# Side-chain swaps in a nanobody against a Bacillus ComGF protein

The nanobody covers a surface of a Bacillus ComGF family competence protein made up of β-strands and their adjoining loops, with a helix alongside. Every structure and binding outcome described here is a computed prediction, with no measurement behind it.

Target sequence: MVYMFIAGTAVSMFHLFLSPAVNEDDIRPEEWTITAEQMLKECKEAEDIKVKNNGRVLELKNSLGDAVRYEPYRTLIRKRVNSKGHMPMLQHVKRVKFRLEDHHVIFDVIGLNGKKYRAAFPIYHSG

Starting nanobody: EVQLVESGGGVVQPGGSLRLSCVASRILDSSMVIAWYRQTPGNQRDWLATISGIGIPAYADSVKGRFTVSRDNAKNTVYLQMNSLRPEDTALYYCRDVFNSYWGQGTLVTVSS

A model of the two together, with the target as the first chain:
Amino acid sequence: MVYMFIAGTAVSMFHLFLSPAVNEDDIRPEEWTITAEQMLKECKEAEDIKVKNNGRVLELKNSLGDAVRYEPYRTLIRKRVNSKGHMPMLQHVKRVKFRLEDHHVIFDVIGLNGKKYRAAFPIYHSG
Amino acid sequence: EVQLVESGGGVVQPGGSLRLSCVASRILDSSMVIAWYRQTPGNQRDWLATISGIGIPAYADSVKGRFTVSRDNAKNTVYLQMNSLRPEDTALYYCRDVFNSYWGQGTLVTVSS
């Protein structure tokens, strides 16, 4: 099924009609894509990258000197800047694991429904 | 476990071009993220480029603008196009699925007059 910015009425009627009800425990594919793309961009631009809290937190320093954190909060992964704010990035998360390996950040997620998601982000600057 | 075989290395003059191939043992899909590395004797492997499962590339500063990574899922192959080659690009080149601990034998690139 292709997501698009068709007038939301027409596309939704037949696809929603024929599709099973959205599982409220599912991580939405578009949220996964947006989150991974945001992390990729920030890892590319980061001056420093650290994994903290036994792999549960990704912390990076951007070009402005801000500390950007991706961390679990209840069933969310949220982004915070300089320990402030609450920017939900991904919902329906059961577990998150970050690790640094061979010039990449490895990002592993288990959704509330048990599905697994993985991404890898190159590290441009030595950490 | 996915195995990747590097090929396309050879001898080329400075300023020349070469295209390396990385052929996977199974169908490439969006779950695989492929990275290229190179290694000179006595040194650690250096990261060069990564291509995501959906085809988004990233490059190390040392090769940006000269090297291009691409993927052709129909051929189960990732390519590294190397242009404007310099003697310091002489190395053994490896490709790897970043989620996998497998390292192939690599393909040797020699840039010399």

Residues are numbered sequentially along each chain, not by an antibody scheme. At the start, the binder's CDR3 lies over the strands and reaches target Glu101 and Asp102, while CDR2 and the framework gather around target His103, His104 and Pro122. Each mutant carries one swap in the binder and is compared with the parent, the best design up to that point.

## 1. Arg96 to Phe

Swapping Arg96 to Phe in CDR3 is predicted to weaken binding. The arginine forms salt bridges with target Glu101 and Asp102, which an uncharged ring cannot make. The mutant has no reliable pose, so the missing charge is only an inferred cause.

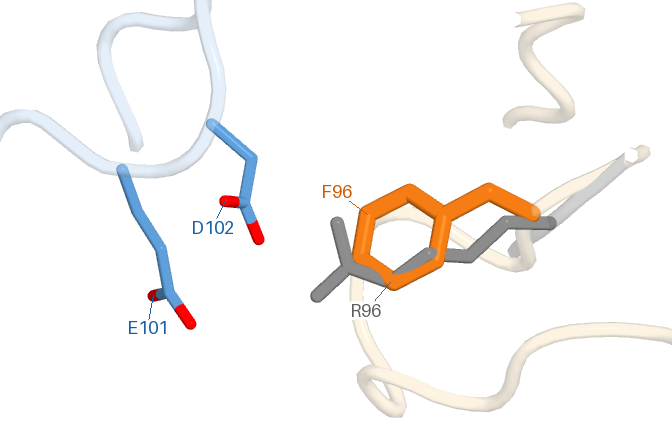
Arg96 to Phe is laid onto the parent's pose, with the old side chain gray, the new one orange and target Glu101 and Asp102 blue. These views use one predicted model apiece and draw its polar contacts as dashes; only those that persist from model to model count as bonds in the text.

## 2. Ala58 to Leu

The CDR2 mutant Ala58 to Leu underperforms in silico. The alanine's methyl group rests against target Pro122, whereas the leucine mutant cannot be placed with confidence. There may be too little room for a larger side chain.

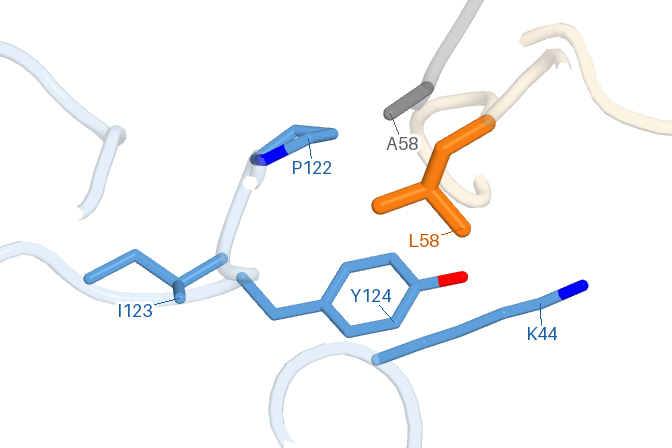
Ala58 to Leu is shown with target Lys44, Pro122, Ile123 and Tyr124.

## 3. Ile34 to Met

Ile34 to Met, in CDR1, is a predicted loss. The isoleucine has no consistent contact with the target and the mutant's pose is uncertain, so contacts do not explain the result.

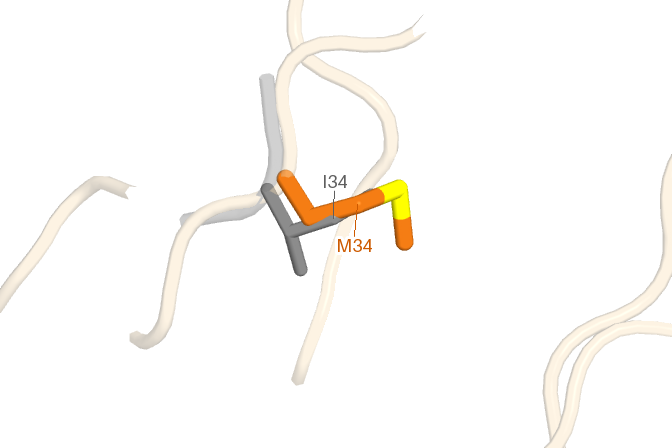
Ile34 to Met is shown with no target residue close enough to draw.

## 4. Pro57 to Thr

Changing Pro57 to Thr in CDR2 gives a mutant that is inferior by the score. The proline makes no lasting target contact, and no dependable pose emerges with threonine. Proline's rigid ring may help shape the loop, although the contacts cannot establish this.

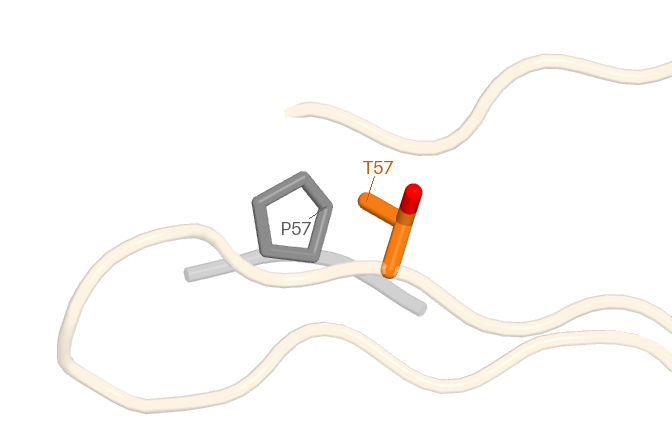
Pro57 to Thr is shown with no target residue within drawing range.

## 5. Arg96 to Ala

Arg96 to Ala underperforms the parent in silico. A methyl group cannot replace the salt bridges to target Glu101 and Asp102, and the binder's placement becomes uncertain. That both a small and a bulky neutral residue fall short suggests that charge matters more than size.

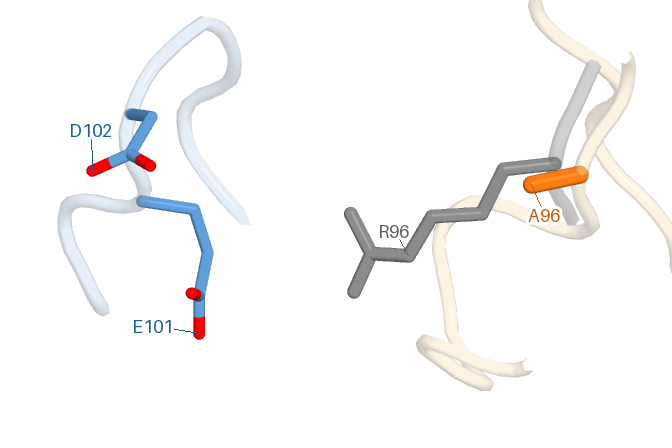
Arg96 to Ala appears beside target Glu101 and Asp102.

## 6. Phe99 to Leu

Swapping Phe99 to Leu in CDR3 is predicted to strengthen binding, and this mutant becomes the parent. Leucine keeps the ring's contacts with target Ile106, Arg118, Ala119 and Ala120, and its backbone adds a hydrogen bond to Arg118. The smaller hydrophobic group may let the loop settle more closely against the strand.

Elsewhere, binder Tyr37 gains a hydrogen bond and packing with target Asp102, and binder Thr50 now leans on target His104. Binder Trp47 loses contact with target Pro122, and binder Arg96 keeps only its salt bridge to target Glu101.

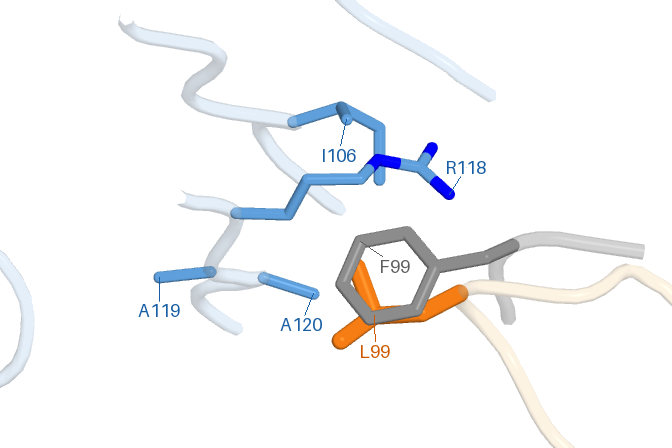
Phe99 to Leu is shown with target Ile106, Arg118, Ala119 and Ala120.

## 7. Val98 to Asn

With Val98 to Asn in CDR3, the modelled interface deteriorates sharply. Valine sits against target His104, while the asparagine mutant finds no convincing pose. A polar amide is probably costly to bury in this spot.

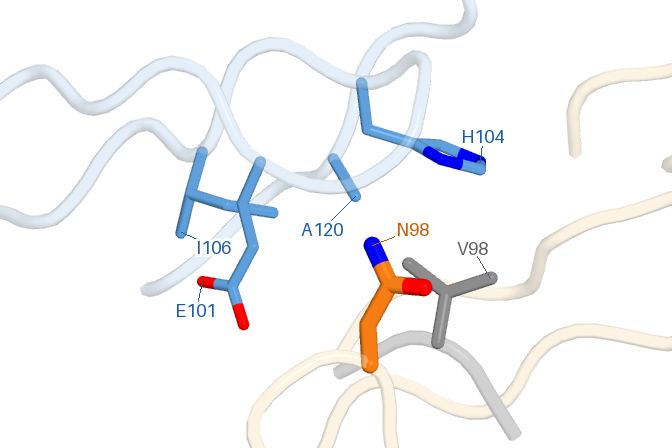
Val98 to Asn appears among target Glu101, His104, Ile106 and Ala120.

## 8. Arg96 to Thr

Arg96 to Thr brings a predicted loss. The salt bridge to target Glu101 disappears, threonine makes no stable contact in its place, and binder Tyr37 no longer nestles against target Asp102. A short, neutral polar group seems unable to stand in for arginine's reach and charge.

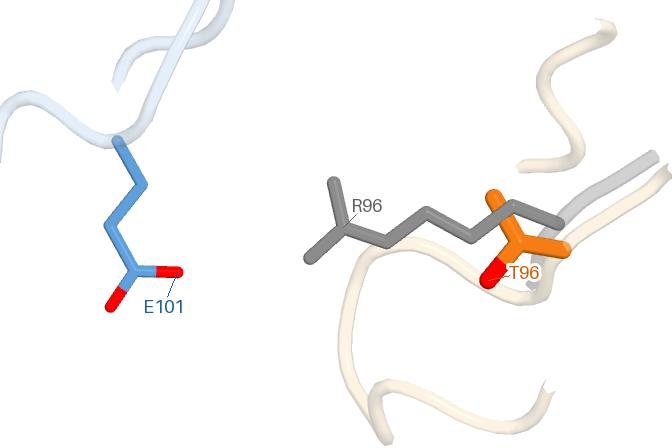
Arg96 to Thr is shown beside target Glu101.

## 9. Thr50 to Met

The CDR2 swap Thr50 to Met is predicted to weaken binding greatly. Threonine hydrogen-bonds to target His104 and fits against both that ring and target Pro122. The mutant has no trustworthy pose, plausibly because methionine is longer and lacks the hydroxyl.

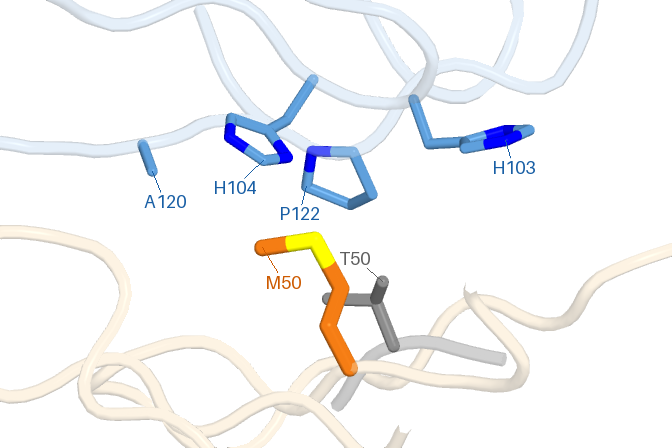
Thr50 to Met is shown with target His103, His104, Ala120 and Pro122.

## 10. Ala58 to Tyr

Ala58 to Tyr is far inferior by the score. A large ring replaces the methyl group that touches target Pro122, and the complex can no longer be modelled confidently. Together with the leucine mutant, this points to a tight space.

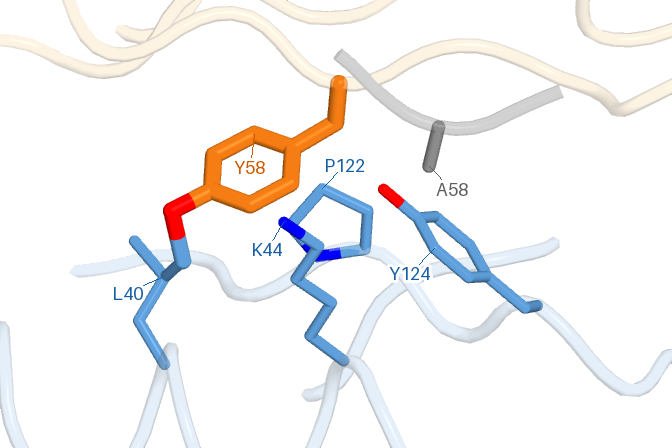
Ala58 to Tyr appears with target Leu40, Lys44, Pro122 and Tyr124.

## 11. Arg96 to Glu

Changing Arg96 to Glu produces a large predicted loss. A negative charge replaces the positive partner of target Glu101, and no reliable pose remains. Repulsion from this acidic patch would explain why the drop is steeper than with the neutral replacements.

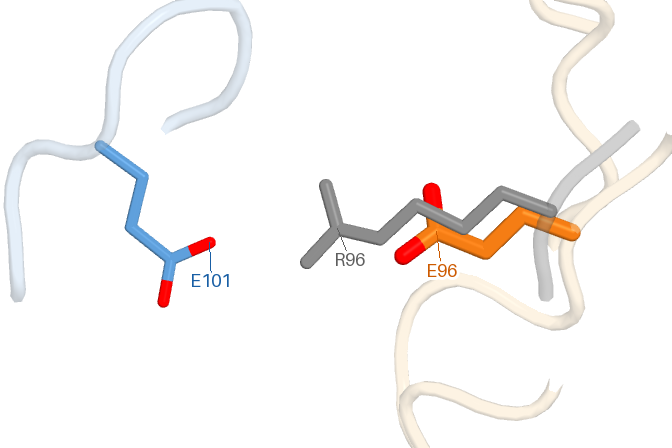
Arg96 to Glu is shown next to target Glu101.

## 12. Ala35 to Leu

The CDR1 mutant Ala35 to Leu is about level with the parent in silico and is not carried forward. Alanine only grazes target His104, and leucine brushes both it and target Asp102.

The pose shifts, however. Binder Ser30 gains hydrogen bonds to the backbone of target Lys116 and Arg118, and the backbone of binder Ser31 also bonds to Arg118. Binder Tyr37, Trp47 and Thr50 lose their packing against target Asp102, His103 and Pro122, respectively. These changes appear to cancel.

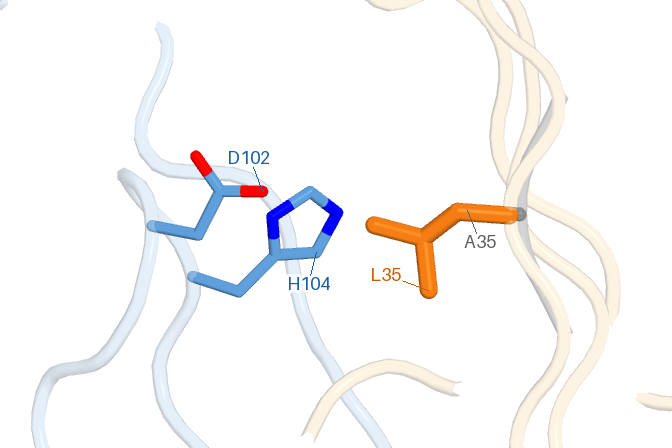
Ala35 to Leu is shown near target Asp102 and His104, with the parent laid onto the mutant's pose.

## 13. Thr50 to Leu

Thr50 to Leu underperforms by a wide margin in silico. Leucine cannot reproduce threonine's hydrogen bond to target His104, and the mutant's position on the target is unresolved. As with methionine, the missing hydroxyl, added bulk near target Pro122, or both could be responsible.

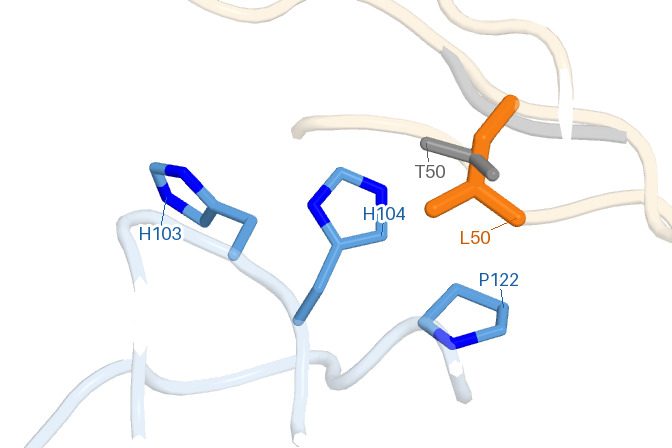
Thr50 to Leu is laid onto the parent's pose beside target His103, His104 and Pro122.

## 14. Ile56 to Ser

With Ile56 to Ser in CDR2, the modelled interface improves, and the swap joins Leu99 in the parent. Isoleucine lies against Leu40 and Lys44 of the target helix, whereas serine hydrogen-bonds to Lys44 through both its side chain and its backbone. A small polar residue seems the better partner for this lysine.

Binder Ile54 also gains contact with target Ala36, as does binder Ala58 with target Lys44, and the backbone of binder Tyr59 regains a hydrogen bond to target Tyr124 seen in the starting design. Binder Tyr37 gives up its packing against target Asp102.

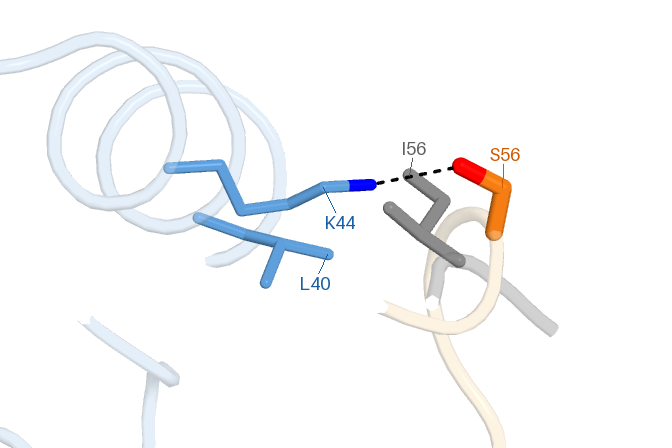
Ile56 to Ser is shown with target Leu40 and Lys44.

## 15. Tyr59 to Val

The CDR2 mutant Tyr59 to Val is superior by the score and becomes the parent. Both residues hydrogen-bond to target Tyr124 through their own backbone, so that bond does not need the aromatic ring. The unchanged contacts leave the predicted gain unexplained.

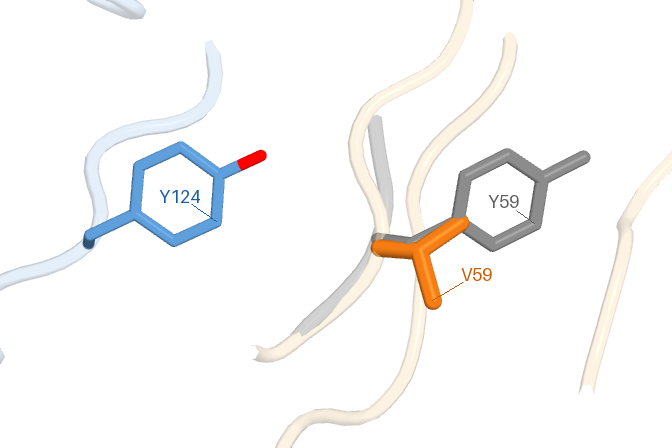
Tyr59 to Val appears beside target Tyr124.

## 16. Leu99 to Ala

Leu99 to Ala is predicted to weaken binding substantially. Alanine still touches target Arg118 but loses the backbone hydrogen bond to it, along with the contacts to target Ile106, Ala119 and Ala120. Farther away, binder Ile54 parts from target Leu40, and binder Ser56 loses its hydrogen bonds to target Lys44. Leucine's bulk may therefore help seat the whole binder.

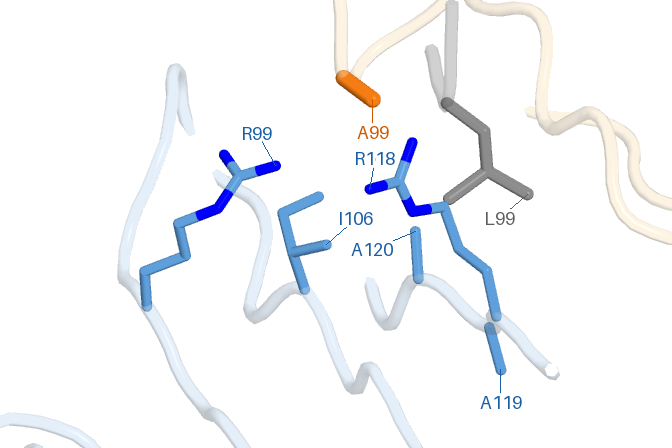
Leu99 to Ala is shown with target Arg99, Ile106, Arg118, Ala119 and Ala120.

## 17. Leu99 to Asp

Swapping Leu99 to Asp leads to a heavy predicted loss. Leucine covers the nonpolar patch around target Ile106 and Ala120, while the aspartate mutant has no well-defined pose. Although target Arg118 is nearby, the cost of burying a carboxylate probably outweighs any attraction.

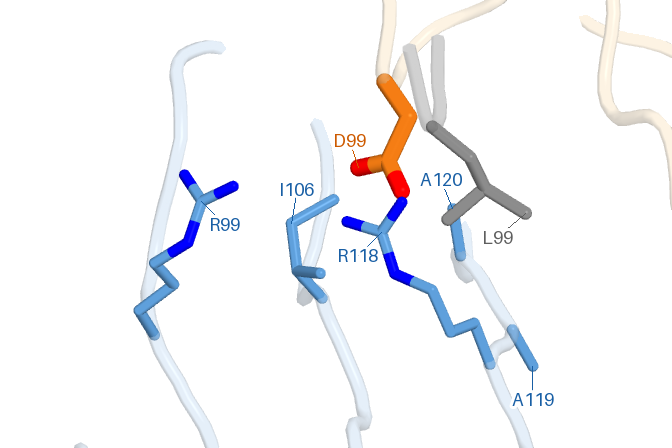
Leu99 to Asp is laid onto the parent's pose with target Arg99, Ile106, Arg118, Ala119 and Ala120.

## 18. Val98 to Thr

Val98 to Thr markedly underperforms in silico. Threonine is close to valine in shape and still meets target His104. Binder Tyr37 gains a hydrogen bond to the backbone of target Asp102, and binder Arg96 recovers its salt bridge to that residue, but binder Thr50 and Ile54 lose packing against target His104 and Leu40, respectively. Taken with the asparagine mutant, this suggests that the position tolerates polarity poorly.

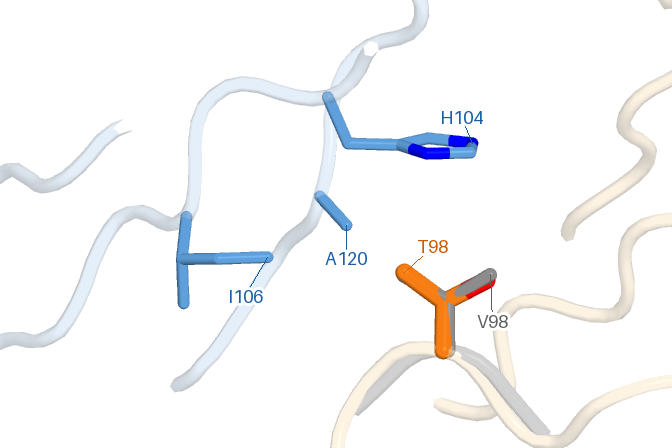
Val98 to Thr appears with target His104, Ile106 and Ala120.

## The best design and what the target wants

The best design combines Phe99 to Leu, Ile56 to Ser and Tyr59 to Val. It far outperforms the starting nanobody in silico, and its interface is predicted with confidence.

Final nanobody: EVQLVESGGGVVQPGGSLRLSCVASRILDSSMVIAWYRQTPGNQRDWLATISGIGSPAVADSVKGRFTVSRDNAKNTVYLQMNSLRPEDTALYYCRDVLNSYWGQGTLVTVSS

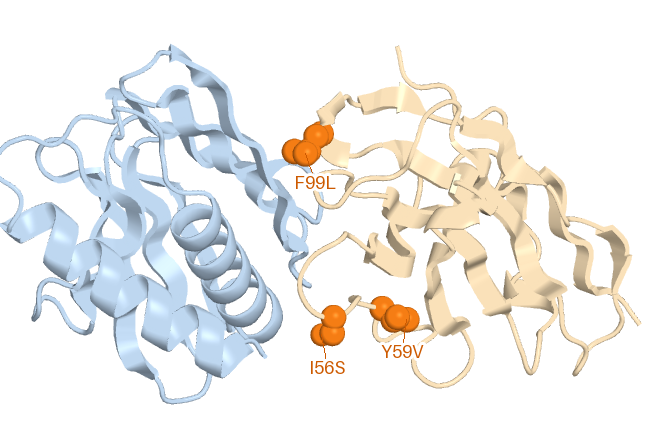
The whole final complex is shown with the target pale blue, the binder pale orange and the side chains that differ from the start as orange spheres.

Over the target's strands, the predictions favor medium-sized aliphatic side chains. Binder Leu99 covers target Ile106 and Arg118 through Ala120, where phenylalanine does less well and alanine or aspartate far less well. Binder Val98 lies against target His104 and is strongly preferred to polar residues of similar size. The same histidine is best served by the compact, hydrogen-bonding binder Thr50, and target Glu101 by the positive charge of binder Arg96.

Toward the helix, the predictions favor small residues in CDR2: serine at 56 to bond with target Lys44, and alanine at 58 to fit against target Pro122. Binder position 59 holds target Tyr124 through its backbone, with valine preferred to tyrosine. Binder Ile34 and Pro57 are also preferred to the one alternative tried at each.

In the binder, the predictions argue against larger side chains at 50 and 58, polar groups at 98, a very small or acidic residue at 99, and removal or, above all, reversal of the charge at 96.